# Nanobody substitutions against the tail assembly chaperone of Mycobacterium virus Wildcat

The surface this nanobody covered on the tail assembly chaperone of Mycobacterium virus Wildcat was assembled from short strands, one face of a helix and two loops, one of them rich in glycine. It offered hydrophobic side chains, exposed backbone and several arginines. Nothing here was measured: the structures and all effects on binding came from a predictive model and are best read as plausible estimates.

Target sequence, possibly a single domain of the protein: MAARRNKLREVRTSVELAELKPFSVILLGNSERPDLGGIAVQRADEPDAWYPVRLGYSMTTGDIARFLHEGKGDLNTAFVVYEGVEQEELDGWDEVLHPEERADEGE

Starting nanobody: DVQLQASGGGSVQAGGSLRLSCVASQNTSSFFLLGWYRQVPGSQRERVALIFFNYIDYAGSVEGRFTISRDNAKNSIYLQMNNLKPEDSAVYYCRADNSGEYWGQGTQVTVSS

Predicted starting complex, target first:
Amino acid sequence: MAARRNKLREVRTSVELAELKPFSVILLGNSERPDLGGIAVQRADEPDAWYPVRLGYSMTTGDIARFLHEGKGDLNTAFVVYEGVEQEELDGWDEVLHPEERADEGE
Amino acid sequence: DVQLQASGGGSVQAGGSLRLSCVASQNTSSFFLLGWYRQVPGSQRERVALIFFNYIDYAGSVEGRFTISRDNAKNSIYLQMNNLKPEDSAVYYCRADNSGEYWGQGTQVTVSS
Repeated sequence: MAARRNKLREVRTSVELAELKPFSVILLGNSERPDLGGIAVQRADEPDAWYPVRLGYSMTTGDIARFLHEGKGDLNTAFVVYEGVEQEELDGWDEVLHPEERADEGE
Repeated sequence: DVQLQASGGGSVQAGGSLRLSCVASQNTSSFFLLGWYRQVPGSQRERVALIFFNYIDYAGSVEGRFTISRDNAKNSIYLQMNNLKPEDSAVYYCRADNSGEYWGQGTQVTVSS
């Protein structure tokens, strides 16, 4: 029987949040009410911007850290539900898909 | 299936106060997100205040002047609006989310200088 491989990684601190790759998705929730689910928030490819699904505004890493700090006993949670990609990986695909633009950079 | 009824809007002079209410058709403890948005004609709805579990978030333009709260026993959320300015004039919509996204029909707030 295969072990369950999708135990979600919890992040708690501003440092841990800042270390997530671009386009990572975290689920913000609350451990007292797991039945309610929560809000998925995706990290942008630019610094210090996170976009909650359907809320119409962006959050900073500081806003997310403040959410995690507000609950008694660390009841507010953030779990990584999608590992993003390194910016180098995205830049590499751009070069493969758009090689003509790269040729002009030499001059 | 979920219905939200907003009320409490009206006309006030700048510097005045209003309290908006929103009554839900089910207990507000069943939603992980509750809040208020507002809209002026020709613009998209913008966030005013949200309750997300035990976390409260305000738009910068209203922080310090507006207070969101809820009373789960009355299936209600409120927006206390103090020191109102003409730029606060808008239709205010309450919102609640569980697996679905639900909106009230709006209540007009008009602030005259």

Residues are numbered sequentially along each chain, without an antibody numbering scheme. At the outset, the binder's CDR1 lay against target Arg33, Leu36, Gly38, Ile39 and Leu55. CDR2 reached from target Leu28 and Asn30 across to the helix bearing Arg66 and Phe67, the framework met target Leu55 and Tyr57, and CDR3 held target Arg54. Each variant was compared with the template, meaning the best design up to that point, initially the starting nanobody.

## N54L

N54L, in CDR2, was expected to reduce affinity sharply. The binder's Asn54 had hydrogen-bonded to target Asn76, and with leucine the complex could not be placed reliably. A branched, hydrophobic side chain may have fitted poorly beside this polar part of the target.

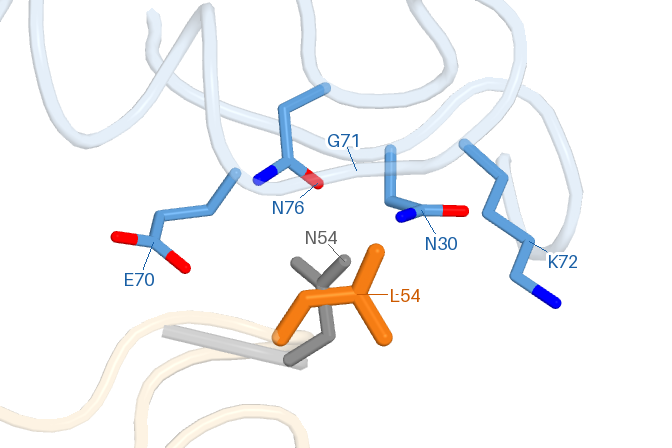
N54L laid onto the template's pose near target Asn30, Glu70 and Asn76, with the old side chain gray, the new one orange and target residues blue. Only one of the repeated predictions is pictured each time, with dashes for its possible hydrogen bonds; only those that persist from model to model count as bonds in the text.

## F52Y

For F52Y, also in CDR2, the predicted effect was strongly negative. Phe52 had rested against target Leu28, Ile39 and Phe67, whereas the tyrosine variant found no dependable binding mode. The added hydroxyl probably had neither room nor a good partner among those hydrophobic side chains.

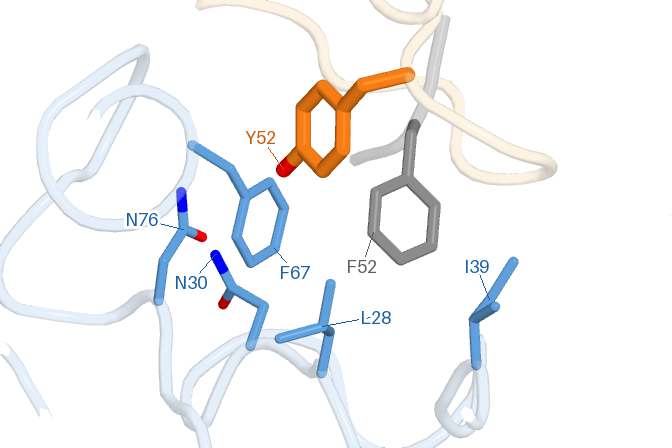
F52Y with target Leu28, Ile39 and Phe67.

## N54F

The N54F variant was expected to be a much weaker binder. An aromatic ring replaced the amide that had bonded to target Asn76, and the model again settled on no convincing arrangement. Together with leucine, this suggested a poor tolerance for bulk at this position.

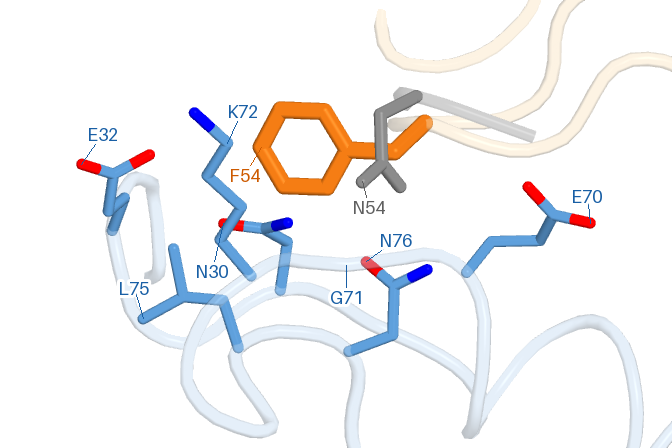
N54F superposed on the template's pose, among target Asn30, Glu70, Lys72 and Asn76.

## F53H

F53H was expected to reduce affinity. In CDR2, Phe53 had lain over target Gly29, Asn30, Leu36 and Gly38. Histidine kept all but Gly38 and added a hydrogen bond to the backbone of target Gly37, while the binder's Tyr55 lost touch with target Glu70. Glycines leave backbone exposed for a flat ring to lie on, and the smaller, more polar imidazole apparently covered it less well.

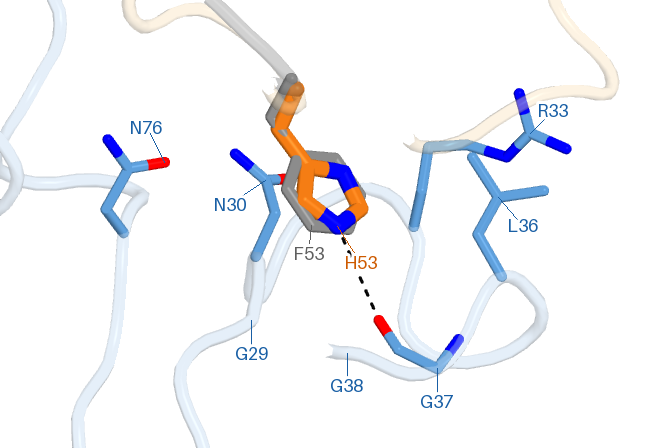
F53H beside target Gly29, Asn30, Leu36, Gly37 and Gly38.

## D97N

In CDR3, D97N had a large negative predicted effect. Asp97 had made no persistent contact with the target, yet its neutral counterpart left the docking uncertain. The contacts did not explain this.

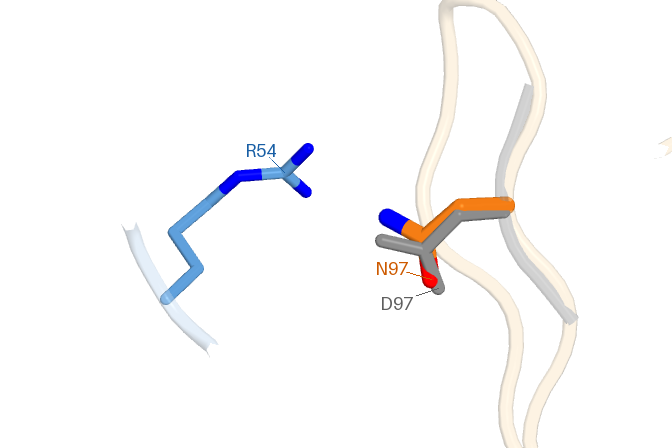
D97N placed on the template's pose, with target Arg54.

## R95T

R95T, in the same loop, was expected to lower affinity greatly. The binder's Arg95 had hydrogen-bonded to the backbone of target Arg54, and the threonine variant had no trustworthy pose. Threonine was presumably too short to span that distance.

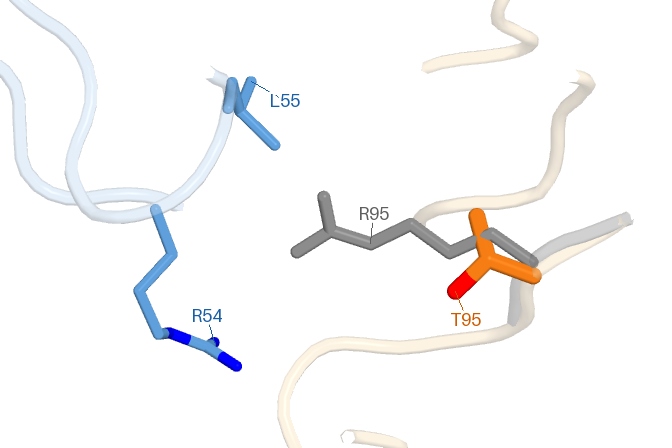
R95T overlaid on the template's pose, with target Arg54 and Leu55.

## N54G

N54G was expected to enhance affinity, and this variant became the template. Glycine gave up the side-chain bond to target Asn76 and made no lasting contact itself, but the backbone of neighboring Phe53 now bonded to Asn76 instead. The binder's Phe52 lost its contact with target Leu28, and Tyr55 its contact with target Glu70.

The asparagine's own bond was therefore dispensable. Glycine needs little room and allows backbone angles that other residues resist, so it may have let CDR2 settle against the target. That reading also fitted the results with leucine and phenylalanine.

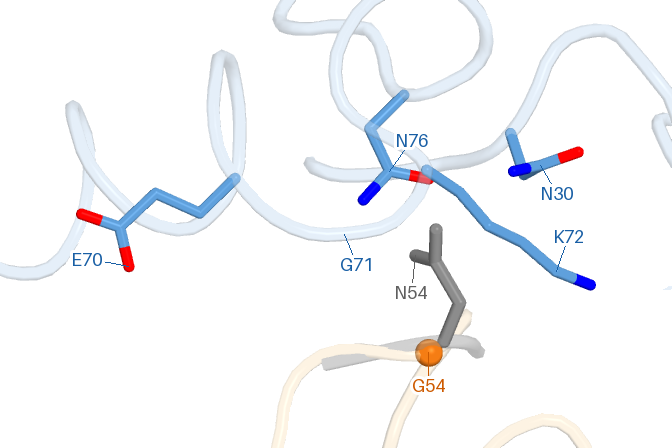
N54G near target Asn30, Glu70 and Asn76.

## L50F

With L50F added to the new template, the design was expected to be a far weaker binder. At this CDR2 position, leucine and phenylalanine both packed against target Tyr57. Further along, Phe52 regained target Leu28 while Phe53 came away from target Gly38. The larger ring may have nudged the loop, though these small changes hardly accounted for so large an effect.

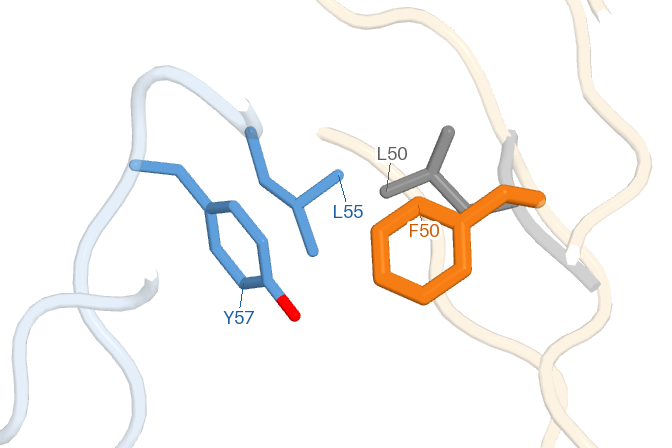
L50F with target Leu55 and Tyr57.

## F53V

The predicted effect of F53V was heavily negative. In the template, Phe53 touched target Gly29, Asn30, Leu36, Gly38 and Phe67, besides its backbone bond to Asn76. With valine, no credible complex emerged. Hydrophobicity alone seemed insufficient where a broad ring had spanned several segments of the target.

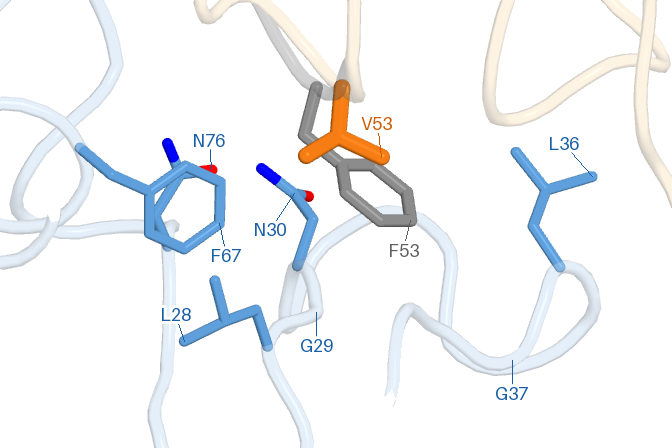
F53V set onto the template's pose, with target Gly29, Asn30, Leu36, Phe67 and Asn76.

## R95I

R95I was expected to reduce affinity substantially. Isoleucine lost the bond to the backbone of target Arg54 and formed no stable contact in its place. The nanobody shifted, and its Asp57 parted from target Tyr57. As with threonine, the likely shortfall was the lack of a long hydrogen-bond donor.

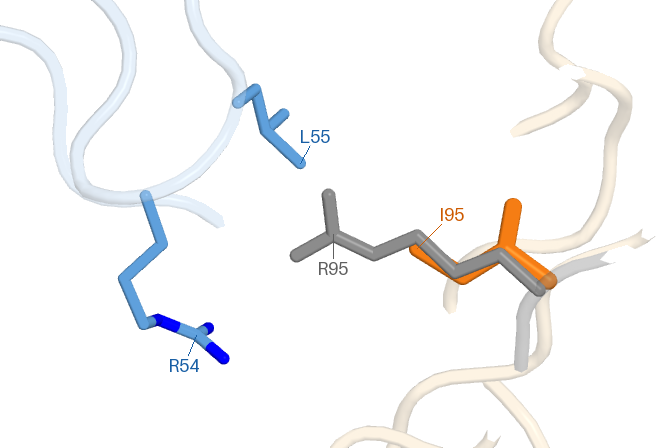
R95I next to target Arg54 and Leu55.

## L50I

The L50I variant was expected to be a weaker binder, by a smaller margin than L50F. Isoleucine still met target Tyr57, and once more Phe52 gained target Leu28 as Phe53 lost target Gly38. Since two differently shaped side chains produced the same rearrangement, leucine's particular shape may have helped to position CDR2.

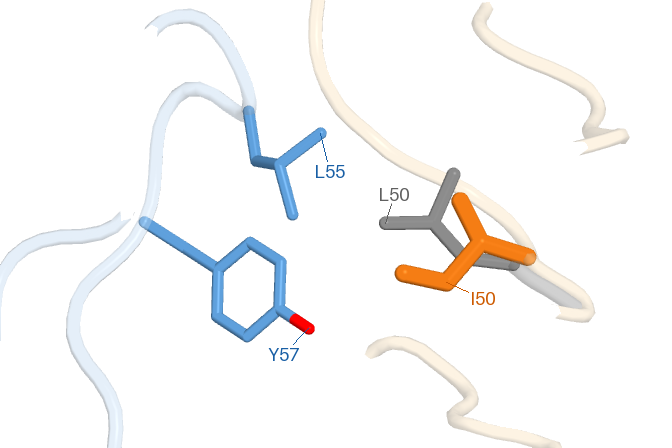
L50I alongside target Leu55 and Tyr57.

## Y55H

Y55H, in CDR2, was expected to cut affinity severely. The binder's Tyr55 had lain against Arg66 and Phe67 on the target helix, whereas histidine only grazed target Asp63. The pose moved, and the salt bridge from binder Glu101 to target Arg54 disappeared. The larger ring may thus have helped orient the whole nanobody.

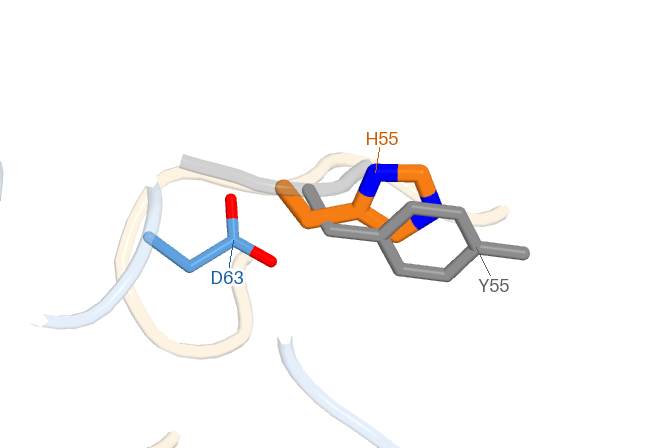
Y55H with target Asp63, the old binder laid onto the new pose.

## Y55E

For Y55E the predicted effect was likewise strongly negative. Glutamate could in principle have paired with target Arg66, but the variant had no well-defined pose. Charge apparently could not replace tyrosine's aromatic packing on target Arg66 and Phe67, and nearby target Glu70 may have repelled it.

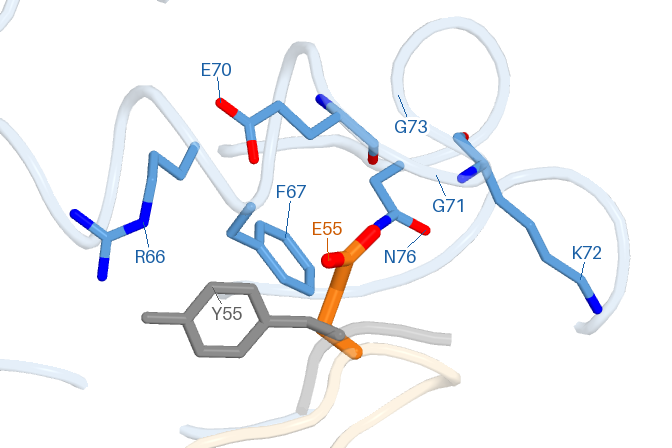
Y55E on the template's pose, near target Arg66, Phe67 and Glu70.

## D97A

D97A was expected to give a much weaker binder. As with asparagine, replacing an aspartate that had no regular target partner left the complex unresolved. Both substitutions removed a negative charge, so Asp97 may have supported the shape of CDR3 or complemented target Arg54 from a distance, although the contacts established neither.

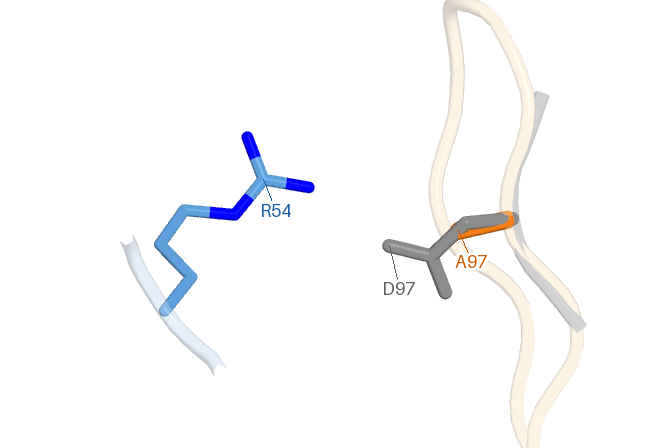
D97A superposed on the template's pose, with target Arg54.

## F32Q

F32Q, in CDR1, was expected to enhance affinity, and it joined N54G in the template. Phe32 had packed against target Leu36, Gly38 and Ile39. Glutamine instead hydrogen-bonded to the backbone of Leu36 and Gly38, and the binder's Phe53 picked up the contact with Ile39. A flexible amide probably suited the exposed peptide groups of this glycine-rich stretch, while another ring took over some of the hydrophobic packing.

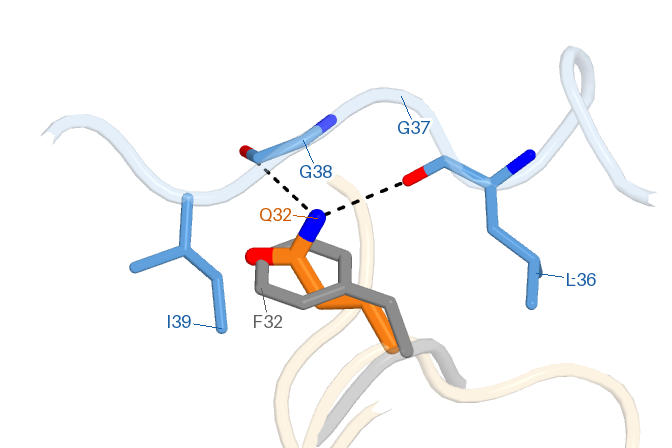
F32Q beside target Leu36, Gly37, Gly38 and Ile39.

## Q32Y

Q32Y had a negative predicted effect. Tyrosine traded glutamine's backbone bonds for packing on target Leu36 and Ile39. The binder's Phe53 lost Ile39, and Tyr55 lost a hydrogen bond it had made to target Arg66 in the template. Much like the original phenylalanine, a ring here seemed to compete with Phe53 for Ile39 without satisfying the target's backbone.

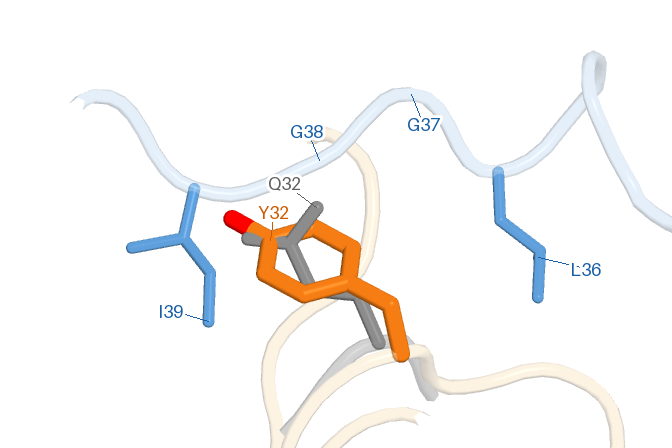
Q32Y with target Leu36, Gly37, Gly38 and Ile39.

## F53A

F53A was expected to reduce affinity drastically. It removed the ring that by then touched target Gly29, Asn30, Leu36, Gly38, Ile39 and Phe67, and the model could not dock the variant with any certainty. Alanine could in principle still make the backbone bond to target Asn76, so the lost packing was the likelier cause.

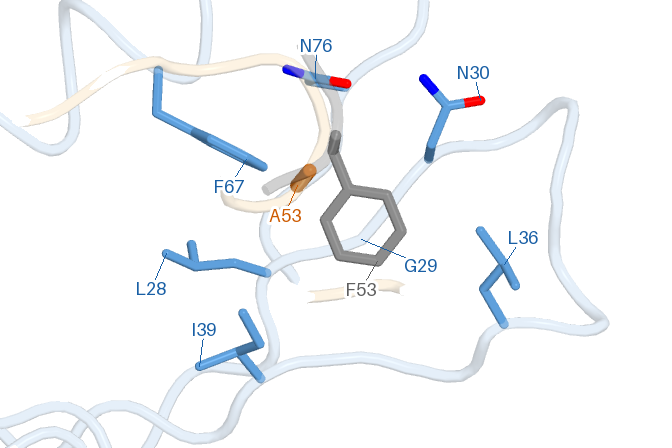
F53A laid onto the template's pose, with target Gly29, Asn30, Leu36, Ile39, Phe67 and Asn76.

## The resulting design

The best design overall carried N54G and F32Q. It was expected to be a far stronger binder than the starting nanobody, and its interface was modelled with confidence.

Final nanobody: DVQLQASGGGSVQAGGSLRLSCVASQNTSSFQLLGWYRQVPGSQRERVALIFFGYIDYAGSVEGRFTISRDNAKNSIYLQMNNLKPEDSAVYYCRADNSGEYWGQGTQVTVSS

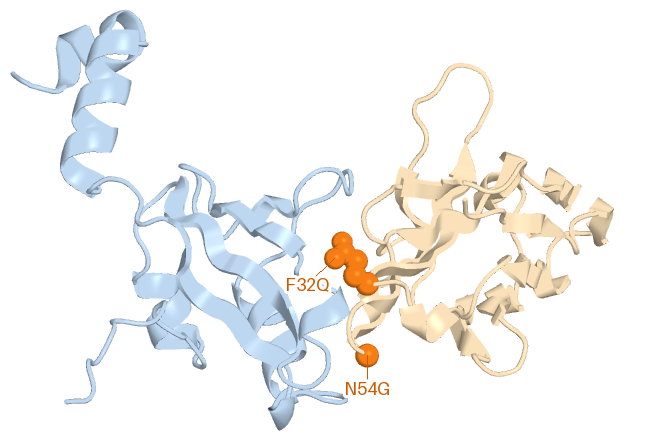
The whole final complex, with the target pale blue, the binder pale orange and the positions changed by F32Q and N54G shown as orange spheres.

## What the predictions favored on this surface

The predictions favored an aromatic core in the binder's CDR2: Phe52 against target Ile39, Met59 and Phe67, Phe53 across the glycine-rich surface around target Leu36, and Tyr55 on target Arg66 and Phe67. Next to those rings they preferred glycine at binder position 54, and leucine at position 50 against target Tyr57.

Around that core they favored polar side chains able to reach the target's backbone, with Gln32 bonding to target Leu36 and Gly38, and Arg95 to target Arg54. The binder's Asp97 was best left in place despite having no steady contact. Other binder residues contributed contacts but were never varied: Ser29 with target Arg33, Leu33 and Tyr37 with target Leu55, Arg47 and Asp57 with target Tyr57, and Glu101 with target Arg54.

By the same predictions, the changes to avoid in the binder were a hydroxyl on the ring at 52, smaller side chains at 53 or 55, hydrophobic bulk at 54, a ring or β-branch at 50, a ring at 32, a short side chain at 95 and loss of the charge at 97.